# Fitting a helical minibinder to a quinone oxidoreductase-like protein

The starting design is a 65-residue, three-helix minibinder that lies against a quinone oxidoreductase-like protein from Bacillales, or possibly one domain of it. Every structure and binding outcome here comes from a computer model, not from measurement.

Target sequence: MAGLTAWQALFTHGQLAKGEKVLIHAGAGGVGMFAIQFAKQAGAHVITTASERNHELLVSLGADQIIDYRTTRFEDVLSDVDVVFDTMGGDVQNNSFKVLKKYTGRIVSIVSNFDEELVKEYGVTAKNIWLEPDGQQLQEIADLLEQKKVRSVLDAEGKIVYLENIPDTANAFDKYKNI

Starting binder: DPDSDREILLYLVDIFIQNYYDYPEEDRALVREIIRLGAEAIDNPDFSRDEFRRVFRLFRRLIAR

Co-folded model of the target and the binder:
């Protein structure tokens, strides 16, 4: 659900707009790589956290700034962020409040609820979201892929995933095998 | 159960999206059609087993190649 999750986090819930600054945690993850590309296509200034080994890849996907979380605390070097996409939770989630614009900032998490006192303190919009099935959004993502504006990126091995080798998919196709 | 079948379609369409560039270029038109039909079925309030079958037939054509 990587593409659809990234889409809903940035646009449906985060309301990311052209010219805004977005921080995408774990940009080298499957969700993160789609989020970087969607944010860039939307005209945002794209900041992400990742290890140095992924720097070149993430620049190629549209990241404007990459913070190596092993050597730099992002909360020490960032400010006035409009949207944070949290895929990490824990201290990363809590420290993200420190970089958000007060009152107008938005944080969207796919991993955990927020500390209510931090939400009150910073006055930001905070949403822990669940993916909603949306065929129109899937078609918009597929159009971007077909137009070569966004690319899917597999991990270092880059292998084709055959549906018959995925347990949940195999069960679904066994149910309908005489079609 | 239509809600379970819709979730299965969502999962399948997402796999095709994630792997789009890993398919040979000659197969991408078929992959795009599978995504289109699956996405249309996900949004269809009258979702039926026939729509699932149409998507499945295209998938079988893809793996037979």
């Amino acid at each position: 659900m990587a593409g659809l999750t990234a889409w809903q986090a940035l646009f449906t819930h985060g309301q990311l707009a052209k010219g805004e600054k977005v921080l995408i945690h774990a940009g080298a993850g499957g969700v993160g790589m789609f989020a970087i590309q969607f944010a860039k296509q939307a005209g945002a200034h794209v900041i992400t956290t990742a290890s140095e080994r992924n720097h070149e890849l993430l620049v190629s996907l549209g990241a404007d700034q990459i913070i190596d979380y092993r050597t730099t605390r992002f909360e020490d070097v960032l400010s006035d962020v409009d949207v944070v996409f949290d895929t990490m939770g824990g201290d990363v989630q809590n420290n993200s409040f420190k970089v958000l614009k007060k009152y107008t900032g938005r944080i969207v998490s796919i991993v955990s609820n927020f500390d209510e006192e931090l939400v009150k303190e910073y006055g930001v919009t905070a949403k822990n979201i669940w993916l909603e099935p949306d065929g129109q959004q899937l078609q918009e993502i597929a159009d971007l892929l077909e137009q070569k504006k966004v690319r899917s990126v597999l991990d270092a091995e880059g292998k084709i995933v055959y549906l018959e080798n995925i347990p949940d998919t195999a069960n679904a196709f066994d149910k309908y095998k005489n079609i | 159960d239509p809600d379970s079948d819709r979730e299965i379609l969502l999962y399948l369409v997402d796999i095709f999206i994630q792997n789009y560039y890993d398919y040979p270029e000659e197969d991408r038109a078929l992959v795009r059609e599978i995504i289109r039909l699956g996405a249309e079925a996900i949004d269809n309030p009258d979702f039926s087993r026939d729509e699932f079958r149409r998507v499945f037939r295209l998938f079988r054509r893809l793996i037979a190649r």

Helix 1 of the binder makes the broadest contact, touching the target's M1, P133, L145 and L163. Helix 2 follows the target helix running from G135 to E146, while helix 3 meets the target's F173, Y176 and I179. Mutations are always in the binder, and each candidate is built from, and compared with, the best design so far.

## Contacts across the three helices

Q: What does R53H do in helix 3?

A: Predicted affinity is about unchanged. R53 rests against the target's I179, whereas the shorter histidine leans on the target's Y176. The binder's L12 and R57 also lose contacts. This position seems not to need arginine, but the starting design stays.

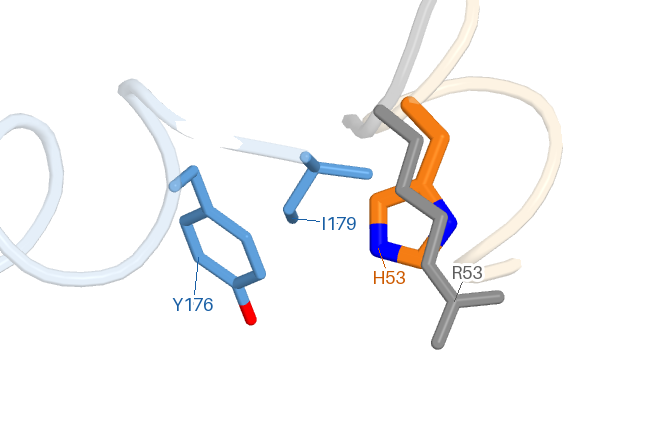
R53H near the target's Y176 and I179, with the old side chain in gray, the new one in orange and target residues in blue. Dashes in these pictures mark polar contacts in a single prediction; only those that persist from model to model count as bonds in the text.

Q: How does D43Y fare in helix 2?

A: It is far less likely to bind, by the model, which cannot place it with confidence. D43 sits near the target's D134, another negative charge, but also hydrogen-bonds to the backbone of target residues G135 and Q136. Aspartate is good at capping the start of a helix, and a bulky tyrosine probably cannot take over that job.

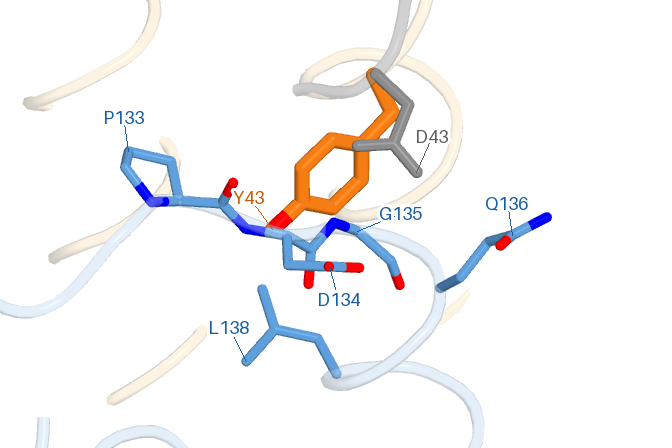
D43Y laid onto the earlier design's pose, beside target residues P133 to Q136 and L138.

Q: What about Y21Q together with A39N?

A: The pair comes out far behind in the prediction, with no reliable binding pose. Y21 lies against the target's L145 and R151 and hydrogen-bonds to the L145 backbone, while A39 fits against the target's G135 and Q139. Glutamine may lack the surface and reach, or asparagine may crowd a tight spot. The effects cannot be separated.

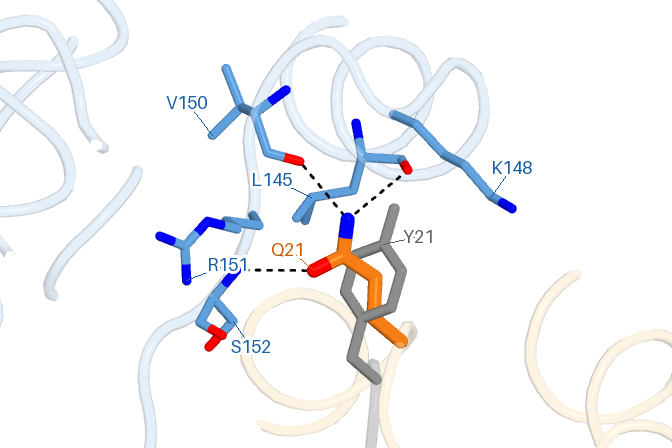
Y21Q with the target's L145, K148, V150, R151 and S152.

Q: What happens with Y11I and F56L?

A: Predicted affinity decreases sharply, and the binder's placement becomes uncertain. Y11 covers the target's M1 and I166, and F56 meets the target's F173 and Y176. Both replacements stay hydrophobic but give up a flat ring, so shape may matter in at least one of these places.

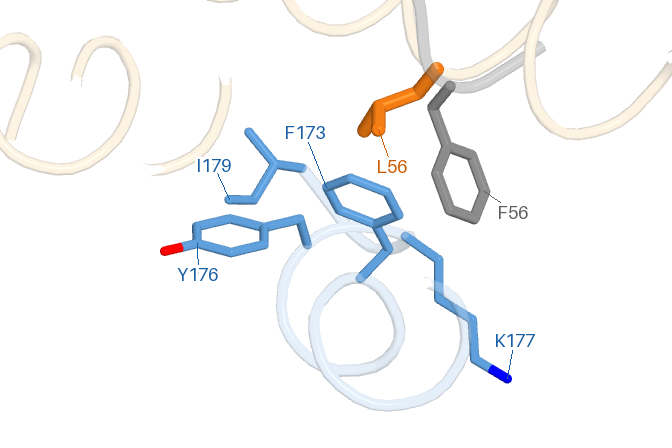
F56L near the target's F173, Y176, K177 and I179.

## Helix 1 and the target's N-terminus

Q: Where does L10W leave the design?

A: Behind in the prediction. L10 touches the target's M1 and P133, and tryptophan extends that to L4 and L131. Elsewhere, the binder's Y21 gains a backbone hydrogen bond, but its L12 loses the target's L163. The big ring may nudge helix 1 out of register, so touching more is not necessarily fitting better.

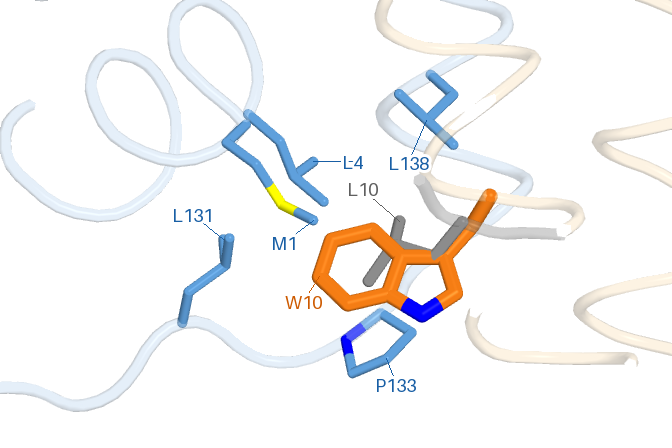
L10W among the target's M1, L4, L131, P133 and L138.

Q: How do D5M and Y11R fare together?

A: The candidate is about as likely to bind, by the model, and is not kept. Methionine gives up D5's salt bridge to the target's K175 and hydrogen bond to Y176. Arginine only grazes the target's M1, leaving I166 behind. Those starting contacts look dispensable, which casts suspicion on F56L in the earlier pair, though isoleucine at 11 could cause trouble of its own.

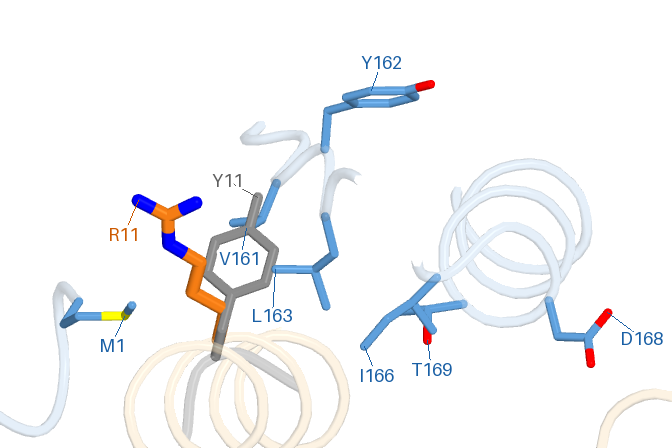
Y11R with nearby target residues, including M1, L163 and I166.

Q: What does E7F do?

A: Predicted affinity increases, and this becomes the best design so far. E7 has no lasting contact with the target, but phenylalanine settles against the target's P133. Aromatic rings pair well with proline, which plausibly explains the gain. The binder's L10 now also reaches the target's L4 and L138.

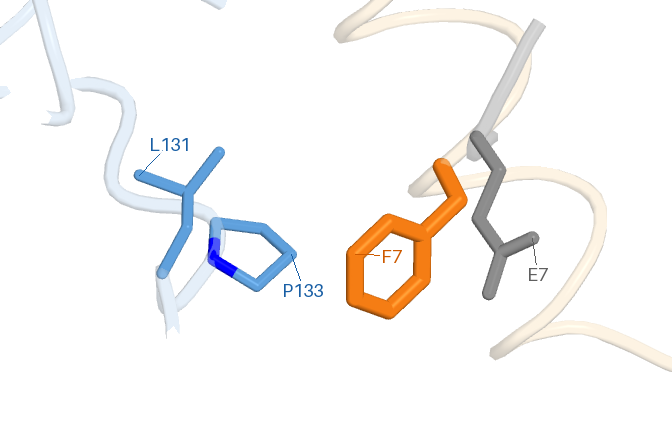
E7F beside the target's L131 and P133.

Q: With F7 in place, what about Q18E?

A: It comes out ahead in the prediction and is carried forward. Q18 touches the target's F34. Glutamate trades that for a hydrogen bond to the backbone of the target's A2, while the binder's backbone stays bonded to the target's S152. A carboxylate is a strong acceptor, so it likely suits the backbone NH groups at the start of the target chain.

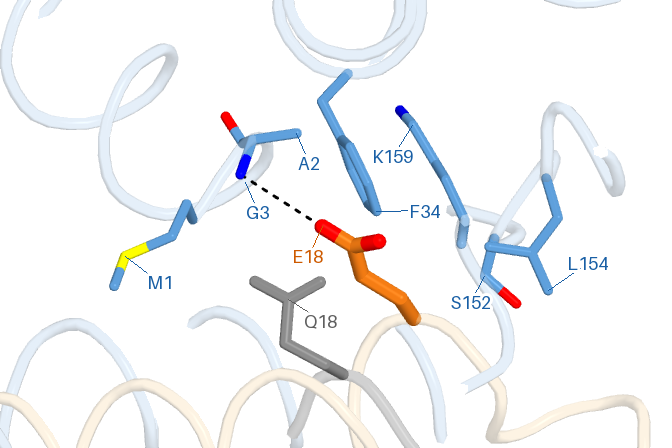
Q18E near the target's M1, A2, F34 and S152.

## Around the target's Y176 and its G135–E146 helix

Q: How does F52I fare in helix 3?

A: Predicted affinity holds roughly level, so F52 stays. Its ring touches the target's Y176, while isoleucine finds no consistent partner. The binder's F56 picks up the target's L163, which may offset the loss.

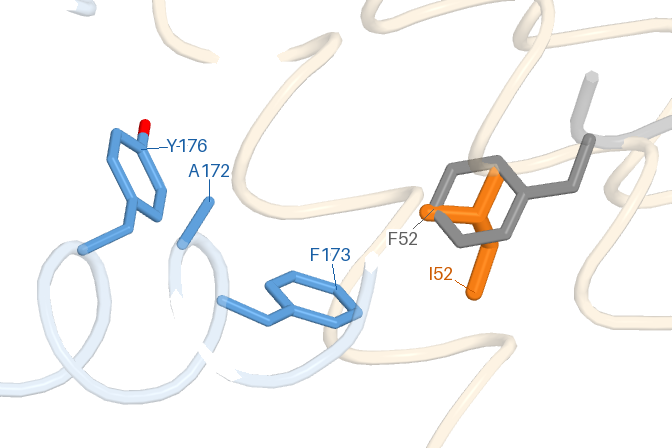
F52I near the target's A172, F173 and Y176.

Q: What happens when Y20A joins I42Y?

A: The binder is much less likely to bind, by the model, and has no dependable pose. Y20 lies across the target's L145 and E146, and I42 nestles against target residues P133 to G135. Alanine removes a broad surface, and tyrosine adds bulk close to the target backbone. Either could be responsible.

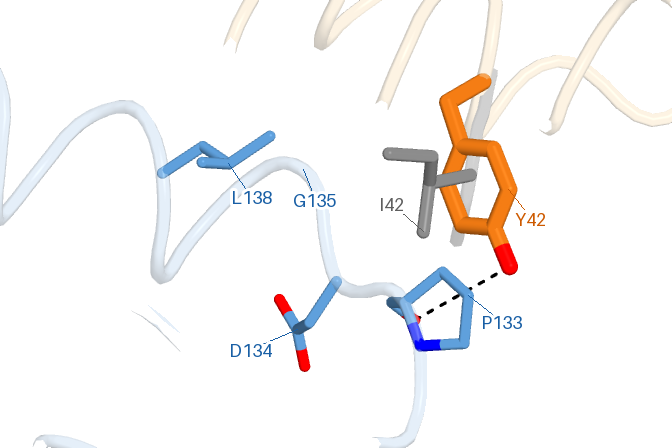
I42Y with the target's P133, D134, G135 and L138.

Q: And I35E with R53A?

A: Predicted affinity decreases steeply, leaving the pose in doubt. I35 covers the target's A142, and R53 touches the target's I179. Since position 53 accepts histidine, the likelier problem is a charge on a nonpolar spot, near the target's acidic D143 and E146. Neither mutation is tested alone, however.

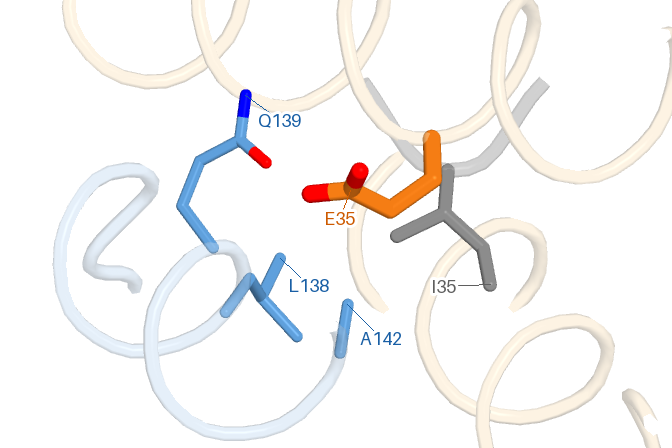
I35E facing the target's L138, Q139 and A142.

## Backbone and side-chain partners at M1 and Q139 of the target

Q: What does E18D do?

A: The prediction is essentially a tie, and E18 remains. The shorter aspartate hydrogen-bonds to the backbone of the target's M1 instead of A2, and the backbone link to the target's S152 disappears. Either acid appears able to engage the target's N-terminus.

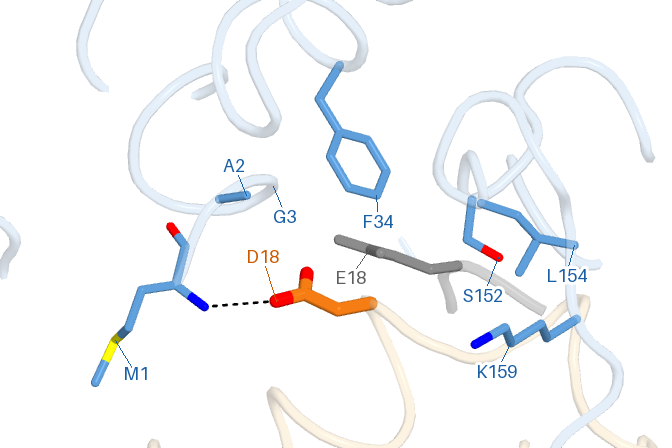
E18D near the target's M1, A2, G3 and S152.

Q: How do R36T and E40L fare in helix 2?

A: They come out about even in the prediction and are set aside. R36 rests on the target's Q139, which threonine only brushes. Position 40 hardly reaches it as either glutamate or leucine. The binder's R32 and I35 also lose some contact, at no evident cost, so this edge seems forgiving.

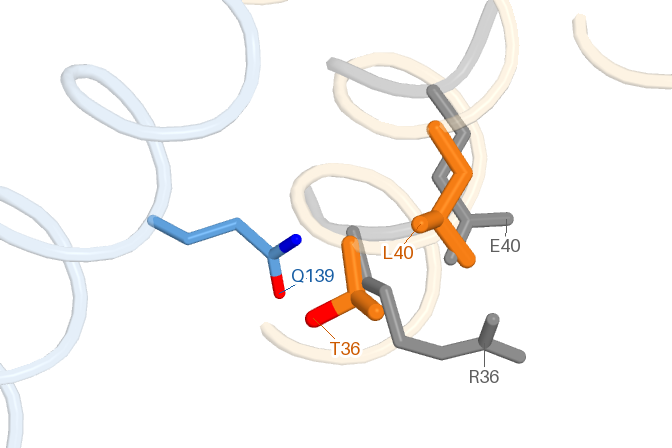
R36T and E40L beside the target's Q139.

## The patch around the target's L163 and F173

Q: What is the effect of F59W in helix 3?

A: Predicted affinity decreases. F59 touches the target's L163, and tryptophan adds F173. Helix 1 gains contacts too, but the binder's R32 and R36 let go of the target's Q139. The larger ring may tilt the bundle, though the contacts do not clearly explain the drop.

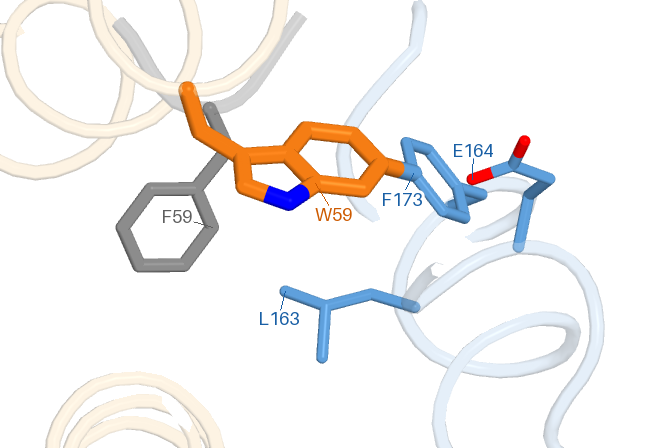
F59W with the target's L163, E164 and F173.

Q: What about I8T together with F56Y?

A: This candidate is more likely to bind, by the model, and both mutations are kept. I8 touches the target's T169 and A172, whereas threonine meets the target's Y176. Tyrosine keeps F56's contact with the target's F173 but drops Y176. The target's L163 changes partners, leaving the binder's F59 and gaining Y23, D27 and L30. That suggests a rearranged fit, for which neither mutation alone can be credited.

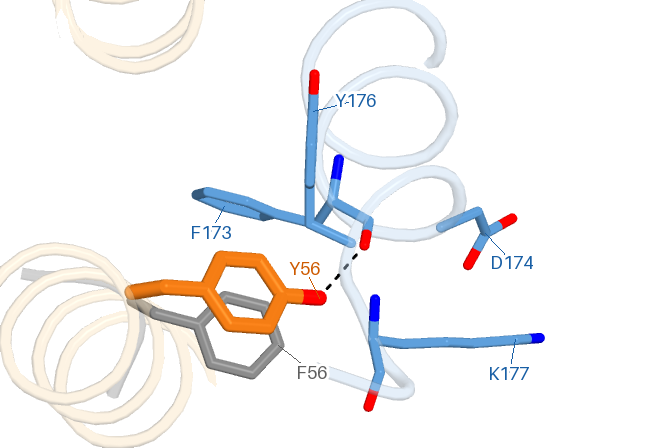
F56Y near the target's F173, D174, Y176 and K177, with the old binder laid onto the new pose.

## What this target wants

The best design overall carries E7F, I8T, Q18E and F56Y. It comes out far ahead of the start in the prediction, with a confidently modelled interface.

Final binder: DPDSDRFTLLYLVDIFIENYYDYPEEDRALVREIIRLGAEAIDNPDFSRDEFRRVYRLFRRLIAR

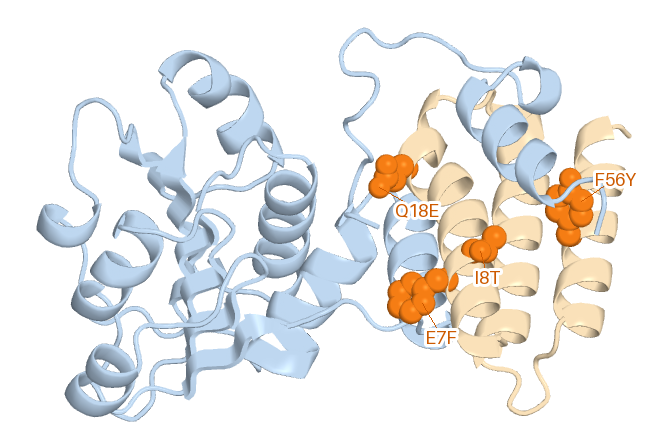
The final complex, with the target in pale blue, the binder in pale orange and side chains that differ from the start as orange spheres.

The predictions favor an aromatic ring at binder position 7 against the target's P133, an acid at 18 for the target's N-terminal backbone, and D43 at the target's G135 and Q136. They prefer leucine at 10 and phenylalanine at 59 to tryptophan.

Paired mutations give more tentative support to an aromatic at 56, with tyrosine favored alongside T8. They also suggest keeping Y20 and Y21 over the target's L145, and the nonpolar I35, A39 and I42 along helix 2. Binder positions 5, 11, 36, 40, 52 and 53 each tolerate at least one substitution in the model.

The predictions argue against extra bulk where the fit is already close, against removing rings in pairs, and probably against a negative charge facing the target's A142.